Substitutions in an antibody Fv modelled against thioredoxin

The starting design is an antibody Fv that sits over the active-site region of a thioredoxin from Clostridiaceae, using loops from both chains.

Target sequence: MIPNIYDTDFMKEVLNEEKLVLVDFSAIWCGPCKMVAPILEEIAYENDNVKIVKMDVDVSPFISRKYRINSIPNIKFFKNGRVVDEIIGFVPKRQIEEVINRNLEQYIDEEF

Starting design: VH: EVTLKESGPALVKPTQTLTLTCTFSGFSESNDDLGFGWIRQPPGKALEWLANIRLSGFKNYNPSLKNRLTISKDTSKNQVVLTMTNMDPVDTATYYCARVPEWYFDVWGQGTMVTVSS VL: DIQMTQSPSSLSASVGDRVTITCLASEDIYNYLAWYQQKPGKAPKLLIYAADKLESGVPSRFSGSGSGTDYTLTISSLQPEDFATYYCQQGFNGPSTFGGGTKVEIK

Predicted starting complex, target first:
Amino acid sequence: MIPNIYDTDFMKEVLNEEKLVLVDFSAIWCGPCKMVAPILEEIAYENDNVKIVKMDVDVSPFISRKYRINSIPNIKFFKNGRVVDEIIGFVPKRQIEEVINRNLEQYIDEEF
Amino acid sequence: EVTLKESGPALVKPTQTLTLTCTFSGFSESNDDLGFGWIRQPPGKALEWLANIRLSGFKNYNPSLKNRLTISKDTSKNQVVLTMTNMDPVDTATYYCARVPEWYFDVWGQGTMVTVSS
Amino acid sequence: DIQMTQSPSSLSASVGDRVTITCLASEDIYNYLAWYQQKPGKAPKLLIYAADKLESGVPSRFSGSGSGTDYTLTISSLQPEDFATYYCQQGFNGPSTFGGGTKVEIK
Repeated sequence: MIPNIYDTDFMKEVLNEEKLVLVDFSAIWCGPCKMVAPILEEIAYENDNVKIVKMDVDVSPFISRKYRINSIPNIKFFKNGRVVDEIIGFVPKRQIEEVINRNLEQYIDEEF
Repeated sequence: EVTLKESGPALVKPTQTLTLTCTFSGFSESNDDLGFGWIRQPPGKALEWLANIRLSGFKNYNPSLKNRLTISKDTSKNQVVLTMTNMDPVDTATYYCARVPEWYFDVWGQGTMVTVSS
Repeated sequence: DIQMTQSPSSLSASVGDRVTITCLASEDIYNYLAWYQQKPGKAPKLLIYAADKLESGVPSRFSGSGSGTDYTLTISSLQPEDFATYYCQQGFNGPSTFGGGTKVEIK
């Protein structure tokens, strides 16, 4: 199950996490967010290489303002404490998987 | 009963900044899932969405106008404020505020006509 | 952005006629579609939300239908107070967008 996290959890659950982290920004009034949720549950069950968490933009407004979330659903991809990718709006499962895979497969050593 | 009323200048010169205020009443104290939005309509033309704000503080803007728009709230005054910079004659329109339960606009203000002219 | 194409842009009809207005979305909007009525000099008024749900206080002669990209507003028996412009609106993805409107005029 994908946990809901709050502003106070963000450092521990997202920024300090070693895995690729998907943060699903949502709200209770967002219909398309409800369509994304089961897709992310499937991905979380199938893929041990990512961590997925949810944040409600109304309950945890500080992080949504900090990362300038302008519309929801919004999935932000974090690696090593930095945003590395983003999906804005509802998209099918395969498109989410494609973004995951390119951020898992493209470990390029910046020293070269 | 929820009511909404727009206020602001009827005439603005090109390049000036427009500030519109929406005053609302009749909303519930448990209002974190309430939203308000601004929509404009040029004379004889279709409606165009500008921005929404939730009473929690979450905002979203029409991307084509994002650099020119700022939406804010003052819940102690029951107000939502829209600021639009660098006004141009093509921005001449009736500006409406409306309540946004989720994504549709269920209660509208009467609108305020803003003319942008030298 | 999701484009909403309304047809017809205008129509003439008589009291008692059945009127049908169509809205076509450029991509699937999963029933996140609303219909509004606007009379000259007045604010729009919500009629239908979620494709087929009638707003409180709206007469039952108004109905909405459709799915996917194709949506329809029907007025089963046109009344004198129904002569107005009608707009559809999607709220699924991206900026909220409206159709161009359909003006319903007396024949």

Residues are numbered sequentially along each chain, not by an antibody convention. Heavy-chain F58 lies among target W29, V57, I69, S71 and I72, while heavy-chain S56 hydrogen-bonds to target D58. The light chain covers helical target residues G31, P32 and M35 and reaches target G89 and F90. All structures and outcomes here are computed, and none has been checked by experiment. Each step is compared with the parent, the best design so far.

The first step makes the light-chain substitution F92N in CDR-L3, where the phenylalanine rests against target P32, M35 and F90. The change is predicted to be harmless but no real gain, so the parent stays. The asparagine hydrogen-bonds to the backbone of target F90 as light-chain N93 loses its own bond there, and light-chain Y30 shifts from target M35 to target P92. Gains and losses probably cancel.

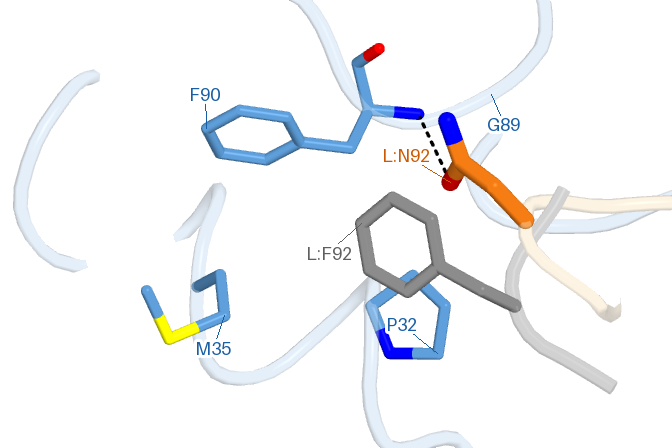
Light-chain F92N, with the old side chain gray, the new one orange, and target P32, M35, G89 and F90 blue. These views use one predicted model apiece and draw its polar contacts as dashes; the description keeps to bonds found in a majority of the models.

Light-chain N93D alters the neighboring residue, which touches target G89 and hydrogen-bonds to the backbone of target F90. The variant is predicted to bind far worse and is dropped. It cannot be placed reliably on the target. Aspartate adds a charge and lacks the amide's hydrogen-bond donor, either of which may be costly here.

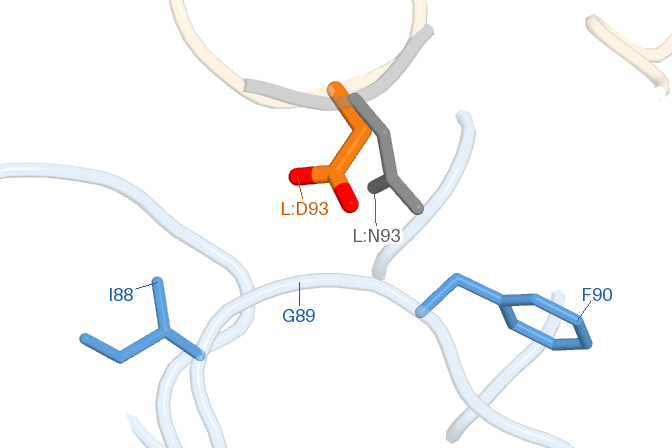
Light-chain N93D, laid onto the parent's pose, with target I88, G89 and F90.

In CDR-H2, heavy-chain N60D replaces an asparagine that only grazes target N70 and S71. It comes out far behind in the prediction, and the asparagine stays. The model finds no convincing binding position, and such faint original contacts do not explain so large a loss.

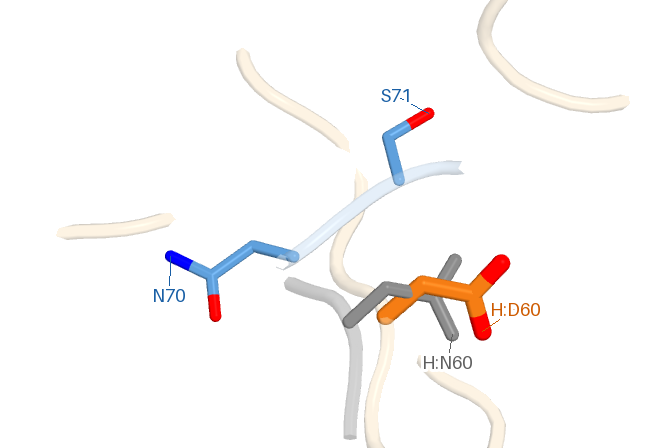
Heavy-chain N60D beside target N70 and S71.

Heavy-chain R54L puts leucine in place of a CDR-H2 arginine lying against target W29. The modelled interaction gets much weaker, so the parent is retained. The variant's placement is uncertain, but arginine's long, positively charged side chain plausibly suits the tryptophan ring and the nearby target D58 better than leucine does.

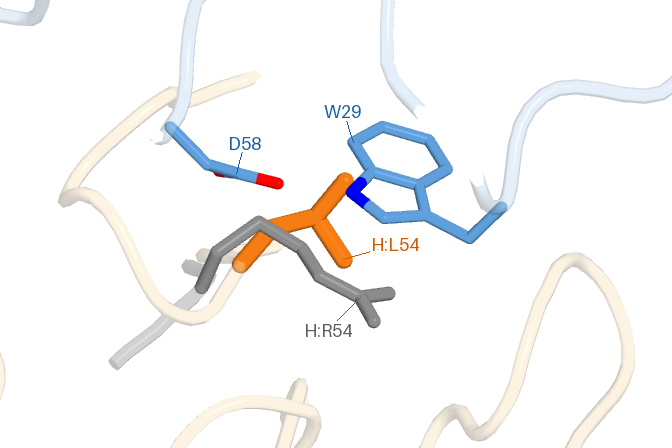
Heavy-chain R54L, laid onto the parent's pose, with target W29 and D58.

Heavy-chain F58W enlarges the CDR-H2 ring that contacts target W29, V57, I69, S71 and I72. This variant is far inferior by the score and is set aside. No dependable structure of the complex emerges. The likely reason is that a site fitted around a phenyl ring has no room for an indole.

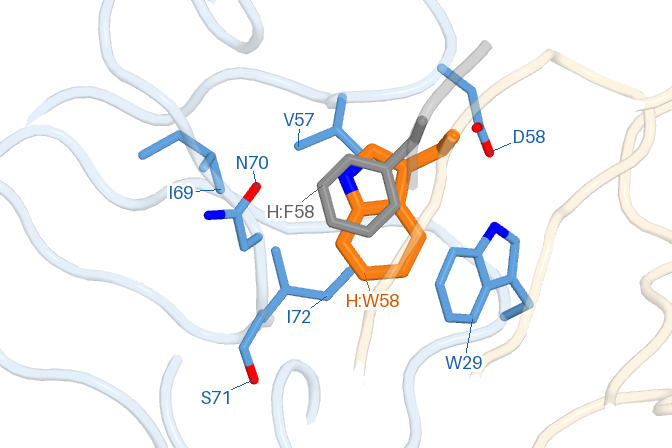
Heavy-chain F58W among target W29, V57, I69, S71 and I72.

Light-chain F92I returns to the phenylalanine on target P32, M35 and F90. The substitution is predicted to be very harmful and is not kept. The Fv no longer has a well-defined position. Since asparagine is tolerated, losing the ring cannot be the whole cause, and isoleucine's branching next to the backbone may fit this loop poorly.

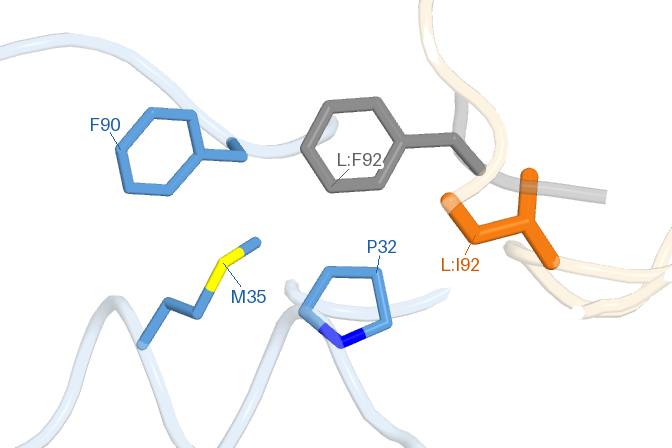
Light-chain F92I with target P32, M35 and F90.

In CDR-H1, heavy-chain D33S changes an aspartate that leans on target I28. The variant is predicted to bind better and becomes the parent. Serine keeps that contact and adds a hydrogen bond to target D58. A small hydroxyl is probably a better neighbor for this carboxylate than a second negative charge.

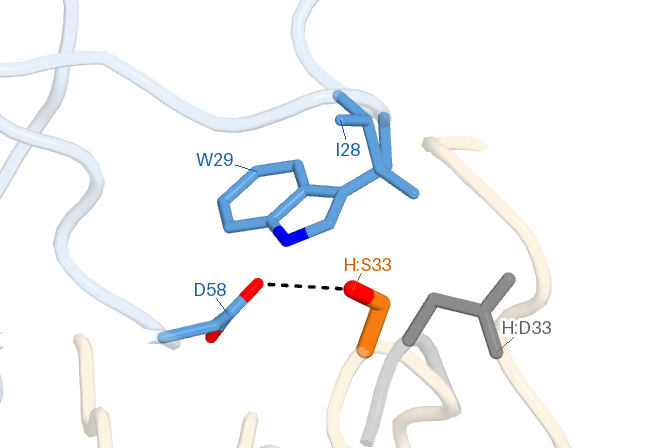
Heavy-chain D33S with target I28, W29 and D58.

Light-chain Y30N removes a CDR-L1 ring that sits against target M35. It comes out ahead in the prediction and is carried forward. The asparagine hardly reaches the methionine, but heavy-chain D32 and R54 now meet target D58, while heavy-chain F58 loses target I69. The smaller residue may let the Fv settle toward target D58.

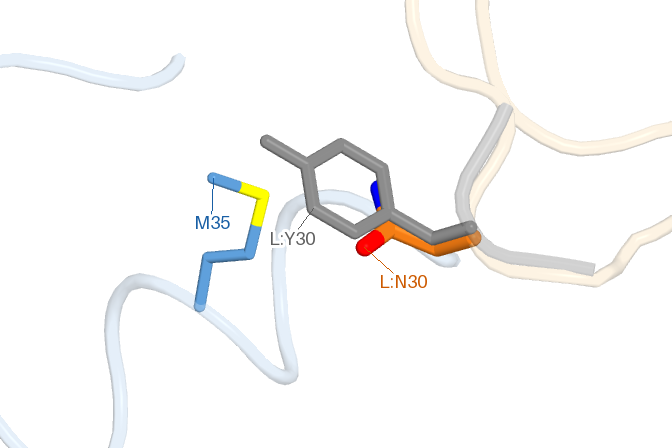
Light-chain Y30N near target M35, with the old binder laid onto the new pose.

Heavy-chain W103F shrinks a CDR-H3 tryptophan that just brushes target W29. The result is far inferior by the score, and tryptophan is kept. Phenylalanine makes the same marginal contact, and heavy-chain F58 picks up target I72, so the contacts do not account for the loss. The larger ring may support the antibody's own structure.

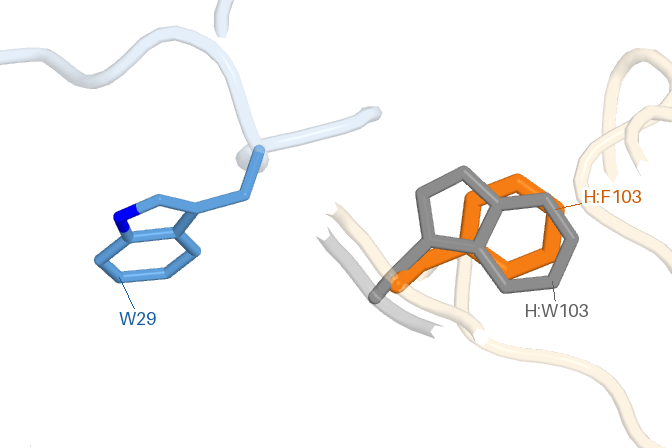
Heavy-chain W103F beside target W29.

The next step combines light-chain Y32F and N93G. In the present parent, the CDR-L1 tyrosine touches target G31 and the asparagine touches target P32. The modelled interaction gets weaker, and neither substitution is kept. Phenylalanine still meets target G31, but glycine makes no lasting contact. Heavy-chain D32, S33 and R54 lose their packing against target D58, although heavy-chain F58 regains target I69 and light-chain N30 meets target M35. The shift away from target D58 may explain the loss, which cannot be assigned to either substitution alone.

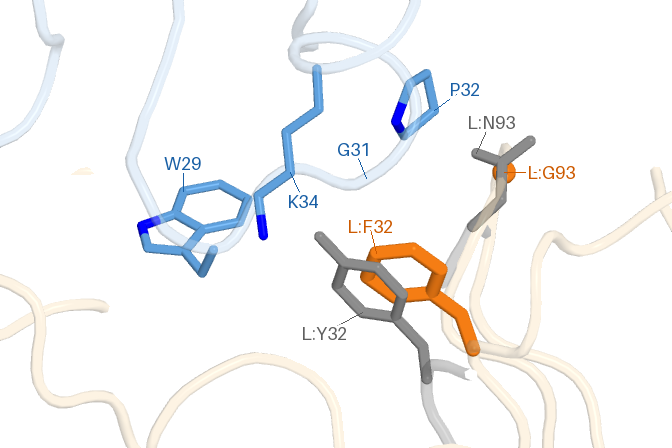
Light-chain Y32F and N93G with target W29, G31, P32 and K34.

Heavy-chain S33T adds a methyl group to the serine that contacts target I28 and hydrogen-bonds to target D58. It is predicted to be harmful, so serine remains. Threonine holds only the contact with target I28. A hydroxyl alone is apparently not enough, perhaps because the methyl turns it away from the carboxylate.

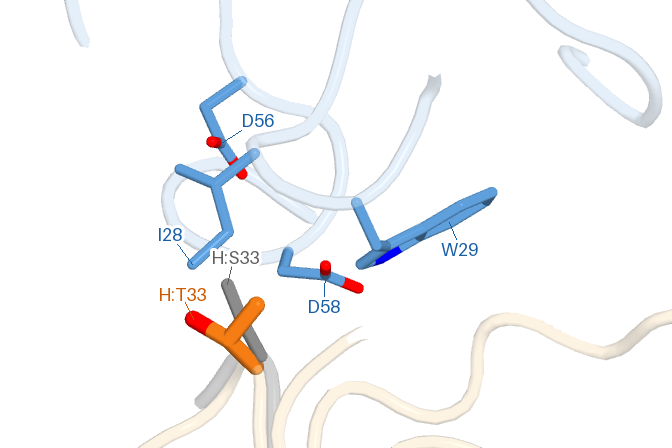
Heavy-chain S33T with target I28, W29, D56 and D58.

Heavy-chain D32P replaces a CDR-H1 aspartate lying against target D58. The variant is superior by the score and takes over as parent. Proline keeps that contact and also reaches target V59. It probably helps by removing repulsion between like charges and offering a nonpolar ring to the valine, and it may stiffen the loop.

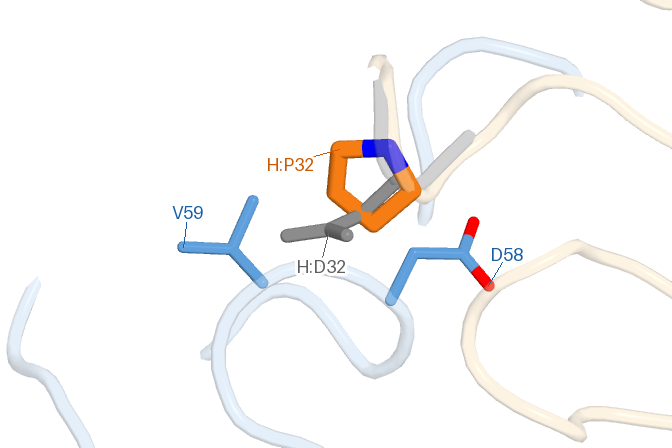
Heavy-chain D32P with target D58 and V59.

Heavy-chain E102L changes a CDR-H3 glutamate that, in this parent, only skims target I28 and W29. It falls far behind in the prediction and is discarded. Leucine does make closer contact with target I28, so the contacts leave the loss unexplained. The glutamate's polarity may matter to the loop or its surroundings.

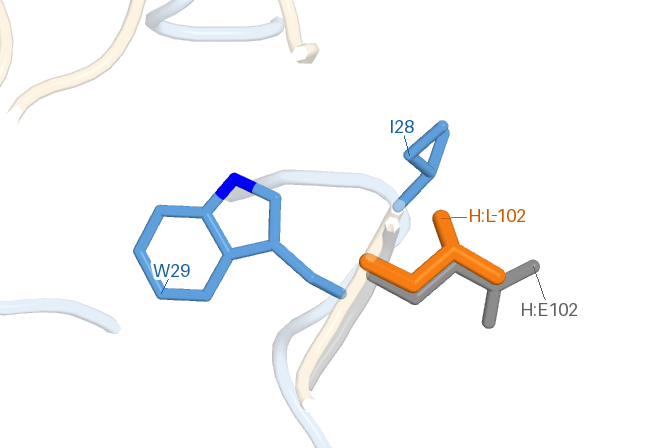
Heavy-chain E102L with target I28 and W29.

Heavy-chain E29L in CDR-H1 and light-chain P95V in CDR-L3 are made together, at positions with no consistent target contact. The modelled interaction gets stronger, and both pass into the parent. Neither new residue engages the target, but light-chain F92 gains a backbone-to-backbone hydrogen bond with target G31. The effect is presumably indirect, through loop shape, and the share of each substitution is unknown.

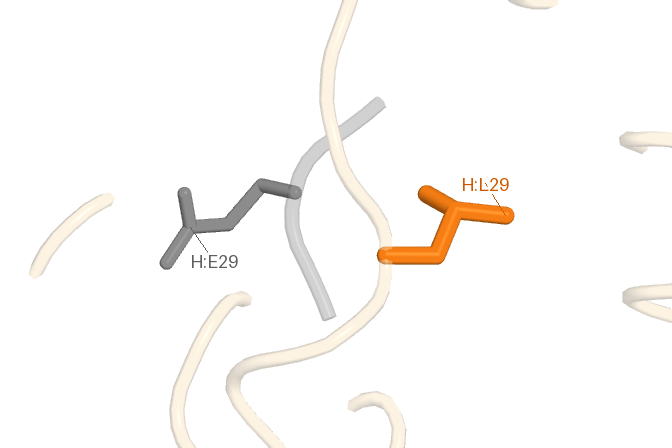
Heavy-chain E29L, with no target residue close enough to be drawn.

Light-chain N93L puts a nonpolar side chain in place of the asparagine resting on target P32. The variant is predicted to bind worse, and the parent stands. Leucine touches the same proline, so no lost contact explains the result. Together with the aspartate variant, it suggests that this position prefers a neutral, polar amide.

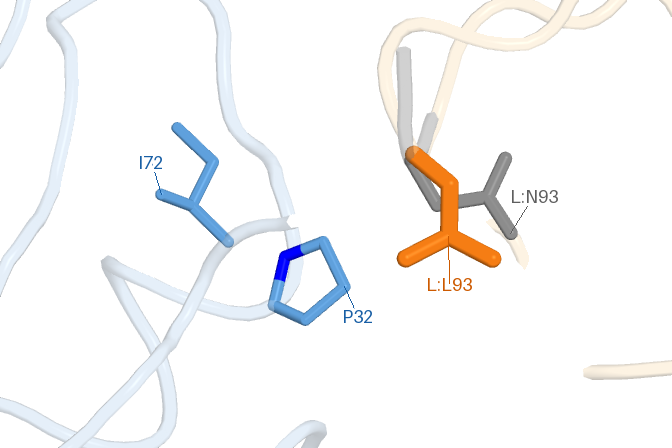
Light-chain N93L with target P32 and I72.

The best design overall carries heavy-chain E29L, D32P and D33S with light-chain Y30N and P95V. It is predicted to bind far better than the start, and its interface is modelled with confidence.

Final design: VH: EVTLKESGPALVKPTQTLTLTCTFSGFSLSNPSLGFGWIRQPPGKALEWLANIRLSGFKNYNPSLKNRLTISKDTSKNQVVLTMTNMDPVDTATYYCARVPEWYFDVWGQGTMVTVSS VL: DIQMTQSPSSLSASVGDRVTITCLASEDINNYLAWYQQKPGKAPKLLIYAADKLESGVPSRFSGSGSGTDYTLTISSLQPEDFATYYCQQGFNGVSTFGGGTKVEIK

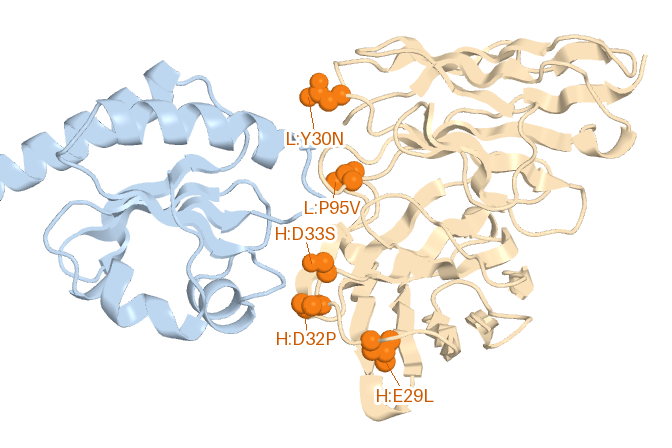
The whole final complex, with the target pale blue, the binder pale orange and the side chains that differ from the start as orange spheres.

The predictions favor a binder that holds two neighboring patches. On the target's loops, heavy-chain F58 fits among target W29, V57, I69, N70 and I72, and heavy-chain R54 spans target W29 and D58. Heavy-chain S33 and S56 offer small hydroxyls to target D58, with nonpolar heavy-chain P32 alongside. On the target's helix, light-chain Y32 hydrogen-bonds to target K34, light-chain F92 covers target G31, P32 and M35, and the light-chain N93 amide rests on target P32.

At the margins, the predictions favor asparagine over tyrosine at light-chain 30, and keeping heavy-chain N60, E102 and W103 despite their sparse contacts. They disfavor aspartate facing target D58, tryptophan at heavy-chain 58, leucine at heavy-chain 54, aspartate or leucine at light-chain 93, and side chains that branch next to the backbone at heavy-chain 33 and light-chain 92.